Side-chain variants of a nanobody against a bacterial SET domain protein

The target was a bacterial SET domain-containing protein, possibly represented here by a single domain. Its site combined strands bearing aromatic and aliphatic side chains, several surrounding loops, and a helix presenting a glutamate.

Target sequence: MAGNDGFSPGGYLLACCKYRTKEEILELFRSLGVKYISRSRVDWEPLFSIPLDRTPYYLANKEGFERLAAVYGNHIRNAAMAPVYIKKVNDTIGLGVFAAAPIDAGEFIGEYAGVVQVAGKHTVTYTSENGYESDYSWYYLDSPQGAPPLEINGRLEGNEMRFVNHGTAPNLNVEHTIVDGQWVLFFTAARQIAKDEQLLISYGEEYWDGGYRTMAEQTDPAAVCHGKG

Starting nanobody: DVQLVESGGGLVQAGGSLRLSCAASGFTFSSYNMIWGRQAPGKGREWVSGISKDGSGTTYASSVKGRFTISRDNAKNTLYLQMNNLKPEDTALYYCARVGDTPKGRLYWGQGTQVTVSS

A model of the two together, with the target as the first chain:
Amino acid sequence: MAGNDGFSPGGYLLACCKYRTKEEILELFRSLGVKYISRSRVDWEPLFSIPLDRTPYYLANKEGFERLAAVYGNHIRNAAMAPVYIKKVNDTIGLGVFAAAPIDAGEFIGEYAGVVQVAGKHTVTYTSENGYESDYSWYYLDSPQGAPPLEINGRLEGNEMRFVNHGTAPNLNVEHTIVDGQWVLFFTAARQIAKDEQLLISYGEEYWDGGYRTMAEQTDPAAVCHGKG
Amino acid sequence: DVQLVESGGGLVQAGGSLRLSCAASGFTFSSYNMIWGRQAPGKGREWVSGISKDGSGTTYASSVKGRFTISRDNAKNTLYLQMNNLKPEDTALYYCARVGDTPKGRLYWGQGTQVTVSS
């Protein structure tokens, strides 16, 4: 550890609740005990032997998935990330993802990177007021014949996208397709997004119906980290 | 309203067997993956077993593999857990959960059924 704890002789300004550079984001991950990964990692090896592009689900939607792979496949392979920064929204919601520059409709935002694993098997259990435990867990995108329930889990390993919150006026599309034989969950801009606008998705009604968190607590874009502690 | 109601728990001697049921209502049961979990008093929740929506894929925690069998009957909207060769460490509140199919998967847990295994 440096003796000045990141201070410079001209004074230093730690972003109290903002993380803009990659170095700052990596330090945030270290402070949270989360391993940064740029692409999802498969932890259930039999998945590699399943022809995911031959399932009934894939075949029923083949043209759409192929179009998404044609448009976004290289962004995914290169682990592209739109210009974003991470900022504290408020004490209730925690961190959120914000546009660091204007983003045009249809632009690739980022992959939701996590560990593809048996749903629940590796999940650290949290006490929940309403029995919900899945803040960083995404249902795996297909249910192939013979596969157990799977999830994409960003709790212990992930990237910037693990901080994307829900909003009543979402500005991201949640997309998935197959790239190089594996499902990839990723986000694109649903409309033009202004600099400093929070990136928001819809978690779907089922997440909120159980009372886990109120939508207002998750969607107040005016709540920003300006020295709130 | 989504409801998951577990039953079939009770007191049993070590080495005995129980079959748990989870009756589902308020949603299309056959469209969802399901899991069983358990929680001993004062401890965190532990995953036990999972089953895919069509029943074709199952998985088990190492501590129960070979002793427990998960199954489902989609025509009856019911999930099952057959528990054989029970041990005192299997003592817990057992509950089923529906795995969400939205972009951010969400578990919906039932209220649980108590299993107590005496030595």

All structures were modelled, and whether a change helped, hurt or left binding alone was decided by computation rather than measurement. Each round altered the template, meaning the best design so far. Residues are numbered sequentially along each chain, not by an antibody scheme.

Round 1 combined G50N in CDR2 with D101K in CDR3. The binder's Gly50 had grazed target Pro149, and its Asp101 lay near the like charge of target Glu206. The pair was predicted to diminish binding greatly. No reliable pose emerged, so neither change could be blamed individually.

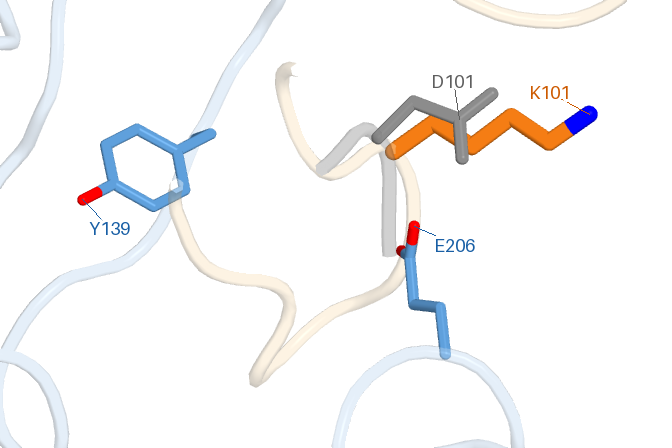
D101K beside target Tyr139 and Glu206, with the old side chain gray, the new one orange and target residues blue. Throughout, dashed lines are the polar contacts of just the one model drawn; the text follows the consensus of the predictions, so the two can differ.

Round 2 made N33V in CDR1, where the asparagine had rested against target Pro149, and T58G in CDR2, where the threonine had skimmed target Pro148. The modelled interaction got much weaker, and the nanobody could not be placed with confidence.

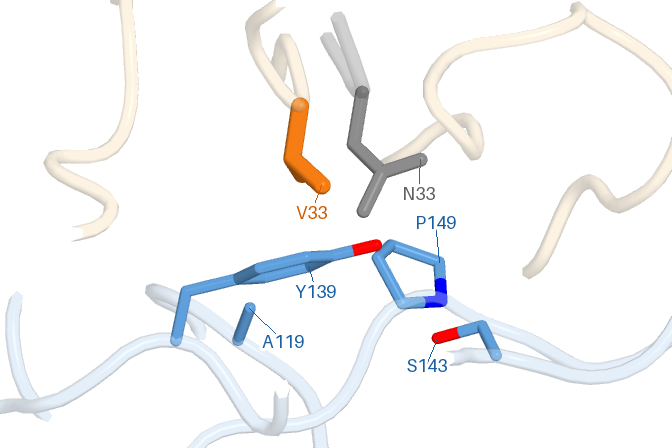
N33V with target Ala119, Tyr139, Ser143 and Pro149.

In round 3, G57T replaced a glycine lightly touching the target's Gly146–Pro149 loop, and L107Y a leucine brushing target Ser134. This variant underperformed badly in silico, leaving no trustworthy contacts to explain why.

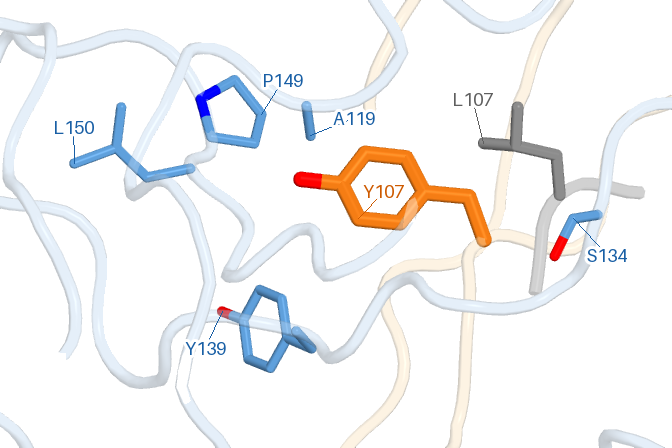
L107Y with target Ser134, Tyr139 and Pro149.

Round 4 introduced Y32N, S52Y and G100M. All three original residues had met the target only marginally: Tyr32 at target Glu206, Ser52 at target Ser143, Ala147 and Pro149, and Gly100 at target Tyr139 and Glu206. The set was predicted to destabilize the complex severely. Its pose was uncertain, though enlarging two small residues may have crowded the interface.

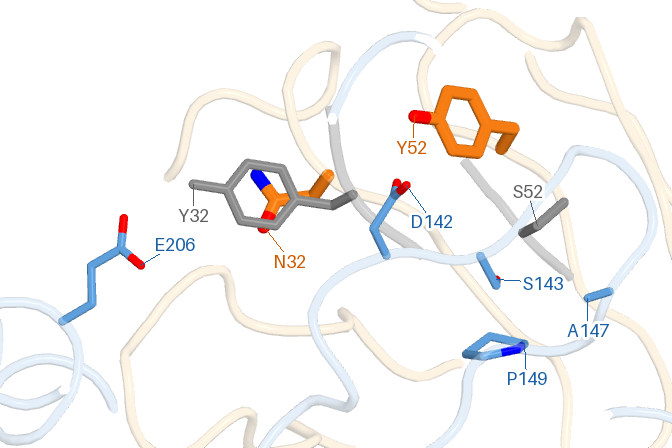
S52Y and Y32N with target Ser143, Pro149 and Glu206.

Round 5 paired R98K with K104D. Binder Arg98 had formed a salt bridge with target Glu206, while Lys104 hydrogen-bonded to the backbone of target Asp135 and lay against Asp135, Trp138 and Tyr203. Predicted binding fell sharply, and no dependable pose remained. A carboxylate might be repelled by target Asp135, but that change was not tested alone.

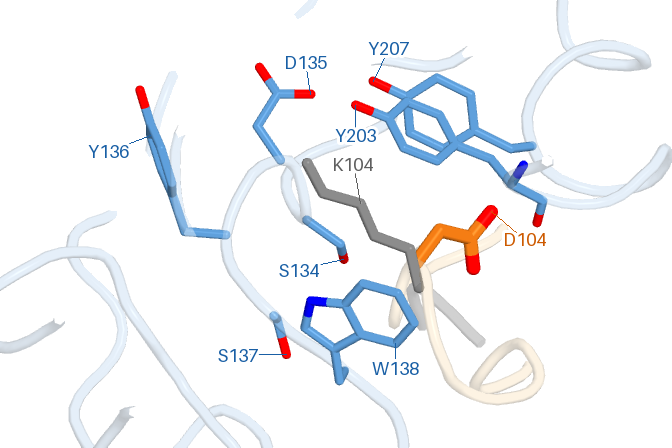
K104D overlaid on the template's pose, with target Asp135, Trp138 and Tyr203.

Round 6 altered CDR3 through P103N, G105A and R106S. The proline had leaned on target Trp138, the glycine shared a backbone hydrogen bond with target Ser137, and the arginine grazed target Ser134, Glu206, Tyr207 and Gly210. The modelled interaction became far weaker, with a geometry too uncertain to interpret.

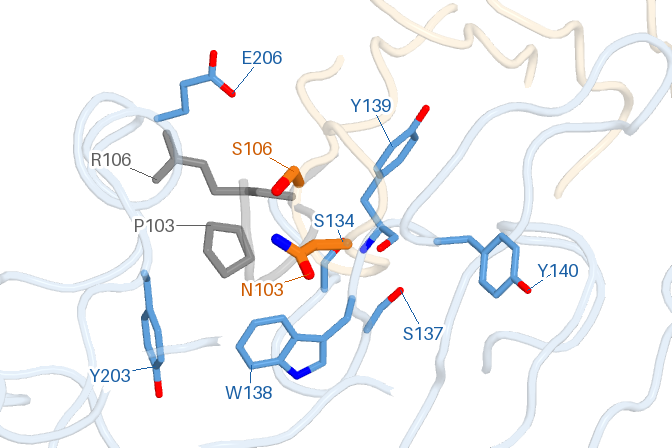
P103N and R106S overlaid on the template's pose, with target Ser137, Trp138 and Glu206.

Round 7 combined D101K, at the aspartate facing target Glu206, with I51V and L107I, at residues in glancing contact with target Pro149 and Ser134, respectively. The variant underperformed in silico, and the starting design remained the template. Lys101 lay against target Tyr139 and Glu206 and hydrogen-bonded to both through its backbone. However, Ile107 made no steady contact, binder Lys104 stopped packing against target Asp135, and binder Gly105 lost its bond to target Ser137. Reversing the charge was apparently insufficient in this combination.

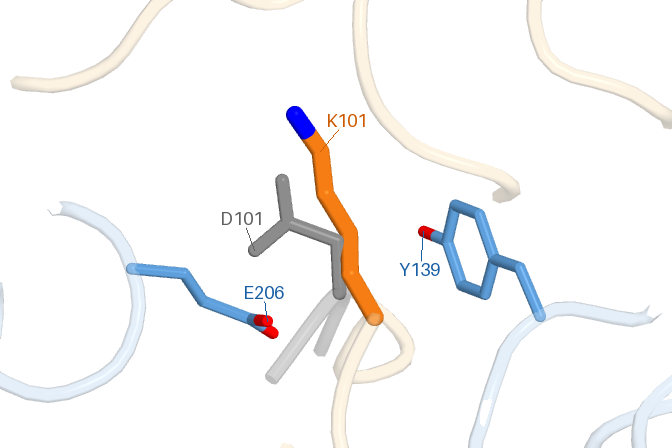
D101K with target Tyr139 and Glu206, the template overlaid on the variant's pose.

Round 8 changed the same aspartate near target Glu206 by itself, as D101S. This was predicted to boost binding, and the variant became the template. Ser101 hydrogen-bonded to Glu206 through both side chain and backbone. Binder Pro103 gained a backbone bond with target Tyr139 and contact with Leu141, and binder Tyr108 reached target Gly210, although the bond from Gly105 to target Ser137 was lost. A small hydroxyl donor probably suited the glutamate better than a repelling carboxylate.

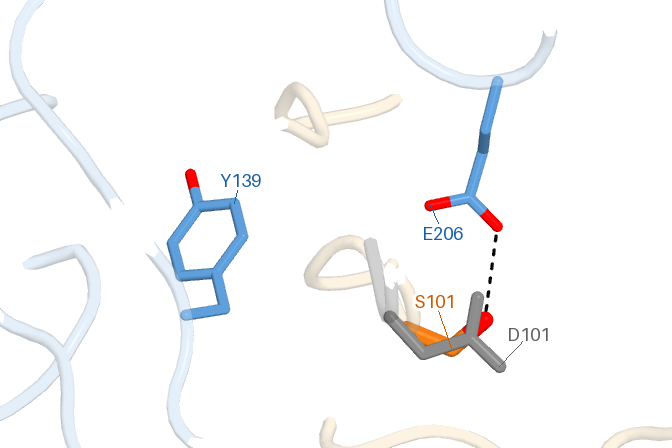
D101S with target Tyr139 and Glu206.

Round 9 brought V99Y and G105Y. The valine had sat against target Tyr139, and the glycine had skimmed target Tyr139, Glu206 and Tyr207. Together the changes were predicted to destabilize the complex greatly. Tyr99 added contacts with target Pro149 and Leu150, and Tyr105 engaged target Ser137, Trp138, Tyr139 and Glu151, but the nanobody shifted. The rings may have gained their contacts at the expense of the overall fit.

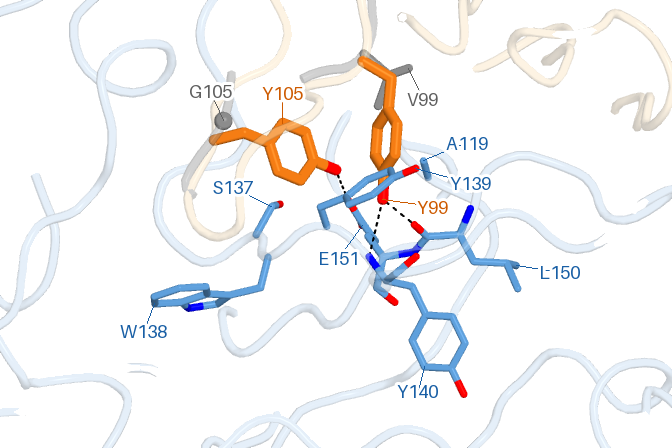
G105Y and V99Y with target Ser137, Trp138, Tyr139, Leu150 and Glu151.

In round 10, S52G removed a side chain bordering target Ser143, Ala147 and Pro149, and R106P replaced an arginine now resting on target Tyr207 and Tyr212. The modelled interaction weakened drastically and no credible pose was found. Proline could have distorted CDR3, although its effect was inseparable from the glycine's.

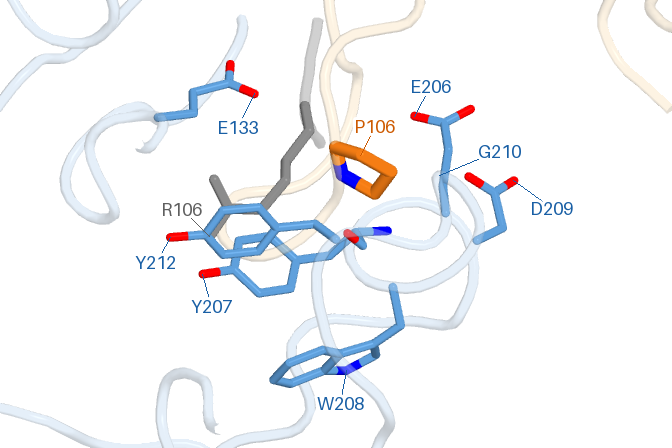
R106P overlaid on the template's pose, with target Tyr207, Asp209 and Tyr212.

Round 11 tested I35T alone, at a CDR1 isoleucine just reaching target Ala119 and Gly120. It was predicted to diminish binding greatly. Thr35 had no persistent target contact, binder Trp47 came away from target Val118, and binder Lys53 from target Ser143, though Pro103 reached target Leu185. The isoleucine's hydrophobic bulk may have supported the neighbouring binding surface.

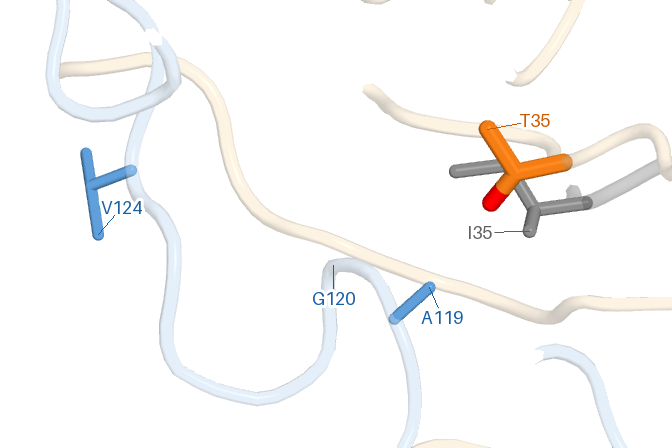
I35T with target Ala119, Gly120 and Val124.

Round 12 joined G50K, at the glycine beside target Pro149, to P103I, at the proline that contacted target Trp138 and Leu141 and shared a backbone bond with Tyr139. The variant underperformed by a wide margin in silico, and its placement was too doubtful to reveal the cause.

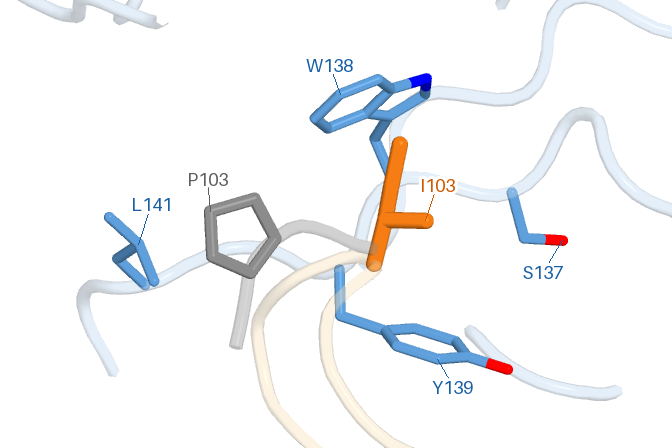
P103I overlaid on the template's pose, with target Trp138, Tyr139 and Leu141.

Round 13 made only S52H, at the serine on the fringe of target Ser143, Ala147 and Pro149. The modelled interaction got weaker. His52 pressed against Ser143 and hydrogen-bonded to its backbone, while binder Lys53 lost its own contact there, suggesting that the larger residue displaced a useful neighbour.

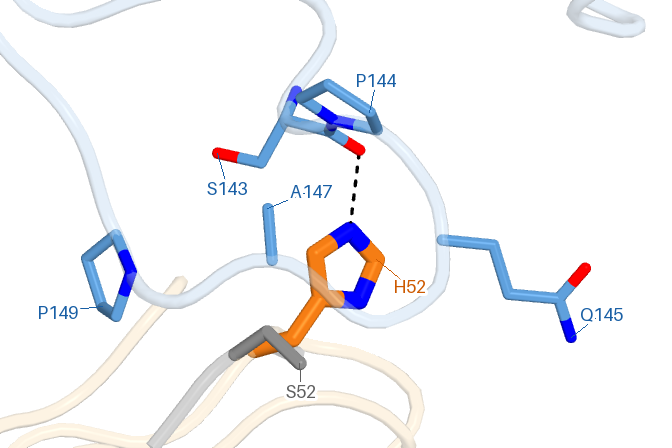
S52H with target Ser143, Ala147 and Pro149.

Round 14 comprised N33H, G50Y and D54A. The asparagine had lain against target Pro149, the glycine had grazed it, and the aspartate had brushed target Gln145. A large loss of binding was predicted, with no reliable pose. Every variant replacing binder Gly50 had ended this way, hinting at little room there, although it was never changed alone.

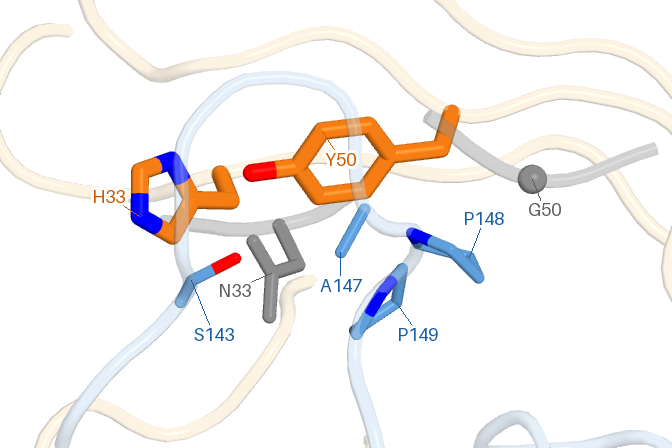
G50Y and N33H with target Ser143, Ala147, Pro148 and Pro149.

Round 15 paired P103I, at the proline against target Trp138 and Leu141, with T58S, at the threonine skimming target Pro148. The pair was predicted to stabilize the complex, and both changes entered the template. Ser58 remained peripheral, whereas Ile103 kept the proline's contacts and extended to target Val174, His176 and Leu185. Binder Lys104 also gained a bond to the backbone of target Ser134. Fuller occupation of a hydrophobic pocket was a plausible reason, though T58S may have contributed. The result also implicated G50K in round 12.

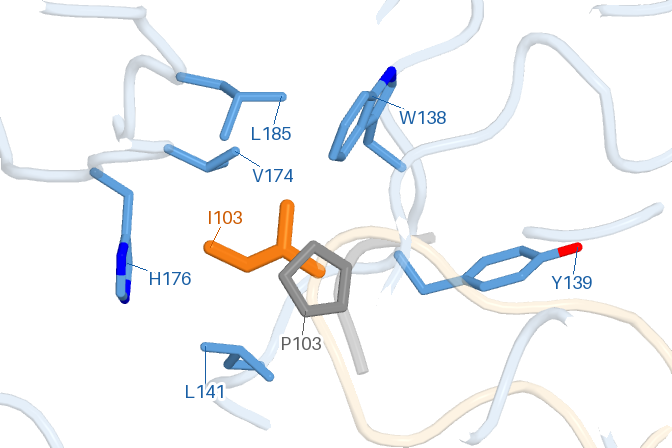
P103I with target Trp138, Leu141, Val174, His176 and Leu185.

Round 16 applied Y32H, I103W and Y108H. Binder Tyr32 had by now packed against and hydrogen-bonded to target Glu206, Ile103 occupied the pocket by target Trp138, and Tyr108 lay on target Gly210. The variant outperformed the template in silico, and all three changes were kept. Trp103 retained the backbone bond to target Tyr139, contacted Trp138 through Leu141, Ile152, His176 and Leu185, and hydrogen-bonded to His176. Both new histidines touched the target only faintly. Binder Arg106 gained a salt bridge with target Asp209 and a bond to the Tyr207 backbone, while Arg98 replaced Thr102 in packing against target Glu206. The indole's broad surface and polar nitrogen seemed well suited to the pocket, but its contribution was not isolated.

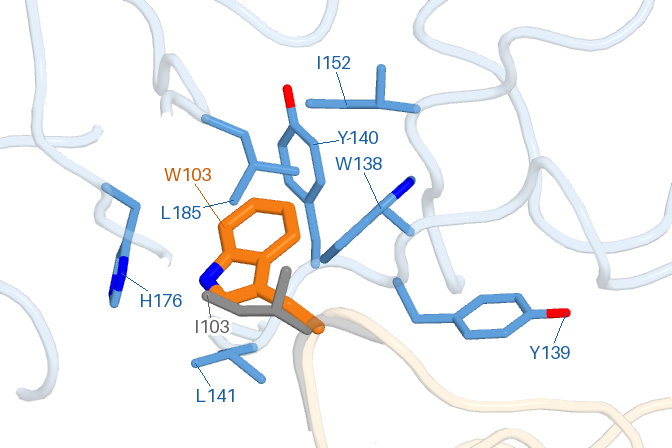
I103W with target Trp138, Tyr139, Leu141, Ile152, His176 and Leu185.

The round 16 variant was the best overall and far outperformed the start in silico, differing from it by Y32H, T58S, D101S, P103W and Y108H.

Its sequence was: DVQLVESGGGLVQAGGSLRLSCAASGFTFSSHNMIWGRQAPGKGREWVSGISKDGSGSTYASSVKGRFTISRDNAKNTLYLQMNNLKPEDTALYYCARVGSTWKGRLHWGQGTQVTVSS

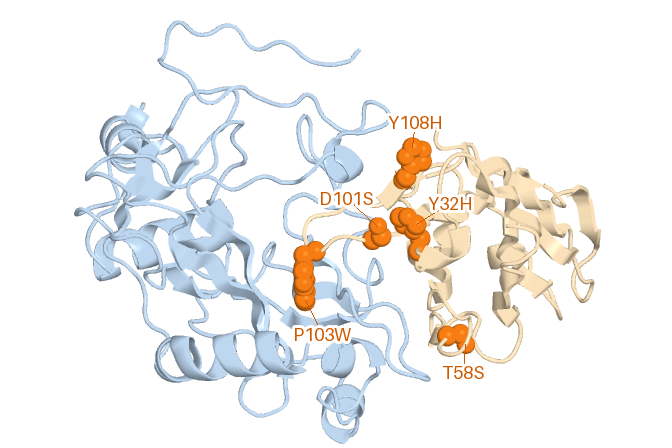
The whole final complex, with the target pale blue, the binder pale orange and side chains differing from the start as orange spheres.

The predictions favored an interface carried mainly by CDR3. In the confidently modelled final complex, a large hydrophobic residue at binder position 103 filled the pocket lined by target Trp138, Leu141, His176 and Leu185, and a small neutral hydrogen-bond donor at 101 met target Glu206. Long basic side chains flanked them: Arg98 and Arg106 paired with target Asp209, and Lys104 bonded to the backbone of target Ser134, Asp135 and Ser137. The binder's polar Asn33, Lys53, Ser56 and Thr59 lined the target's Leu141–Pro149 loop. From the framework, Trp47 covered target Val118, Gly120 and Lys121, while Arg45 and Trp109 engaged target Glu133.

The predictions argued against an acid at binder position 101, threonine in place of the hydrophobic Ile35, and histidine in place of the small Ser52. Less certainly, because those changes came in groups, they disfavored enlarging Gly50, placing aromatic rings at 99 and 105, and removing the positive charges at 104 and 106.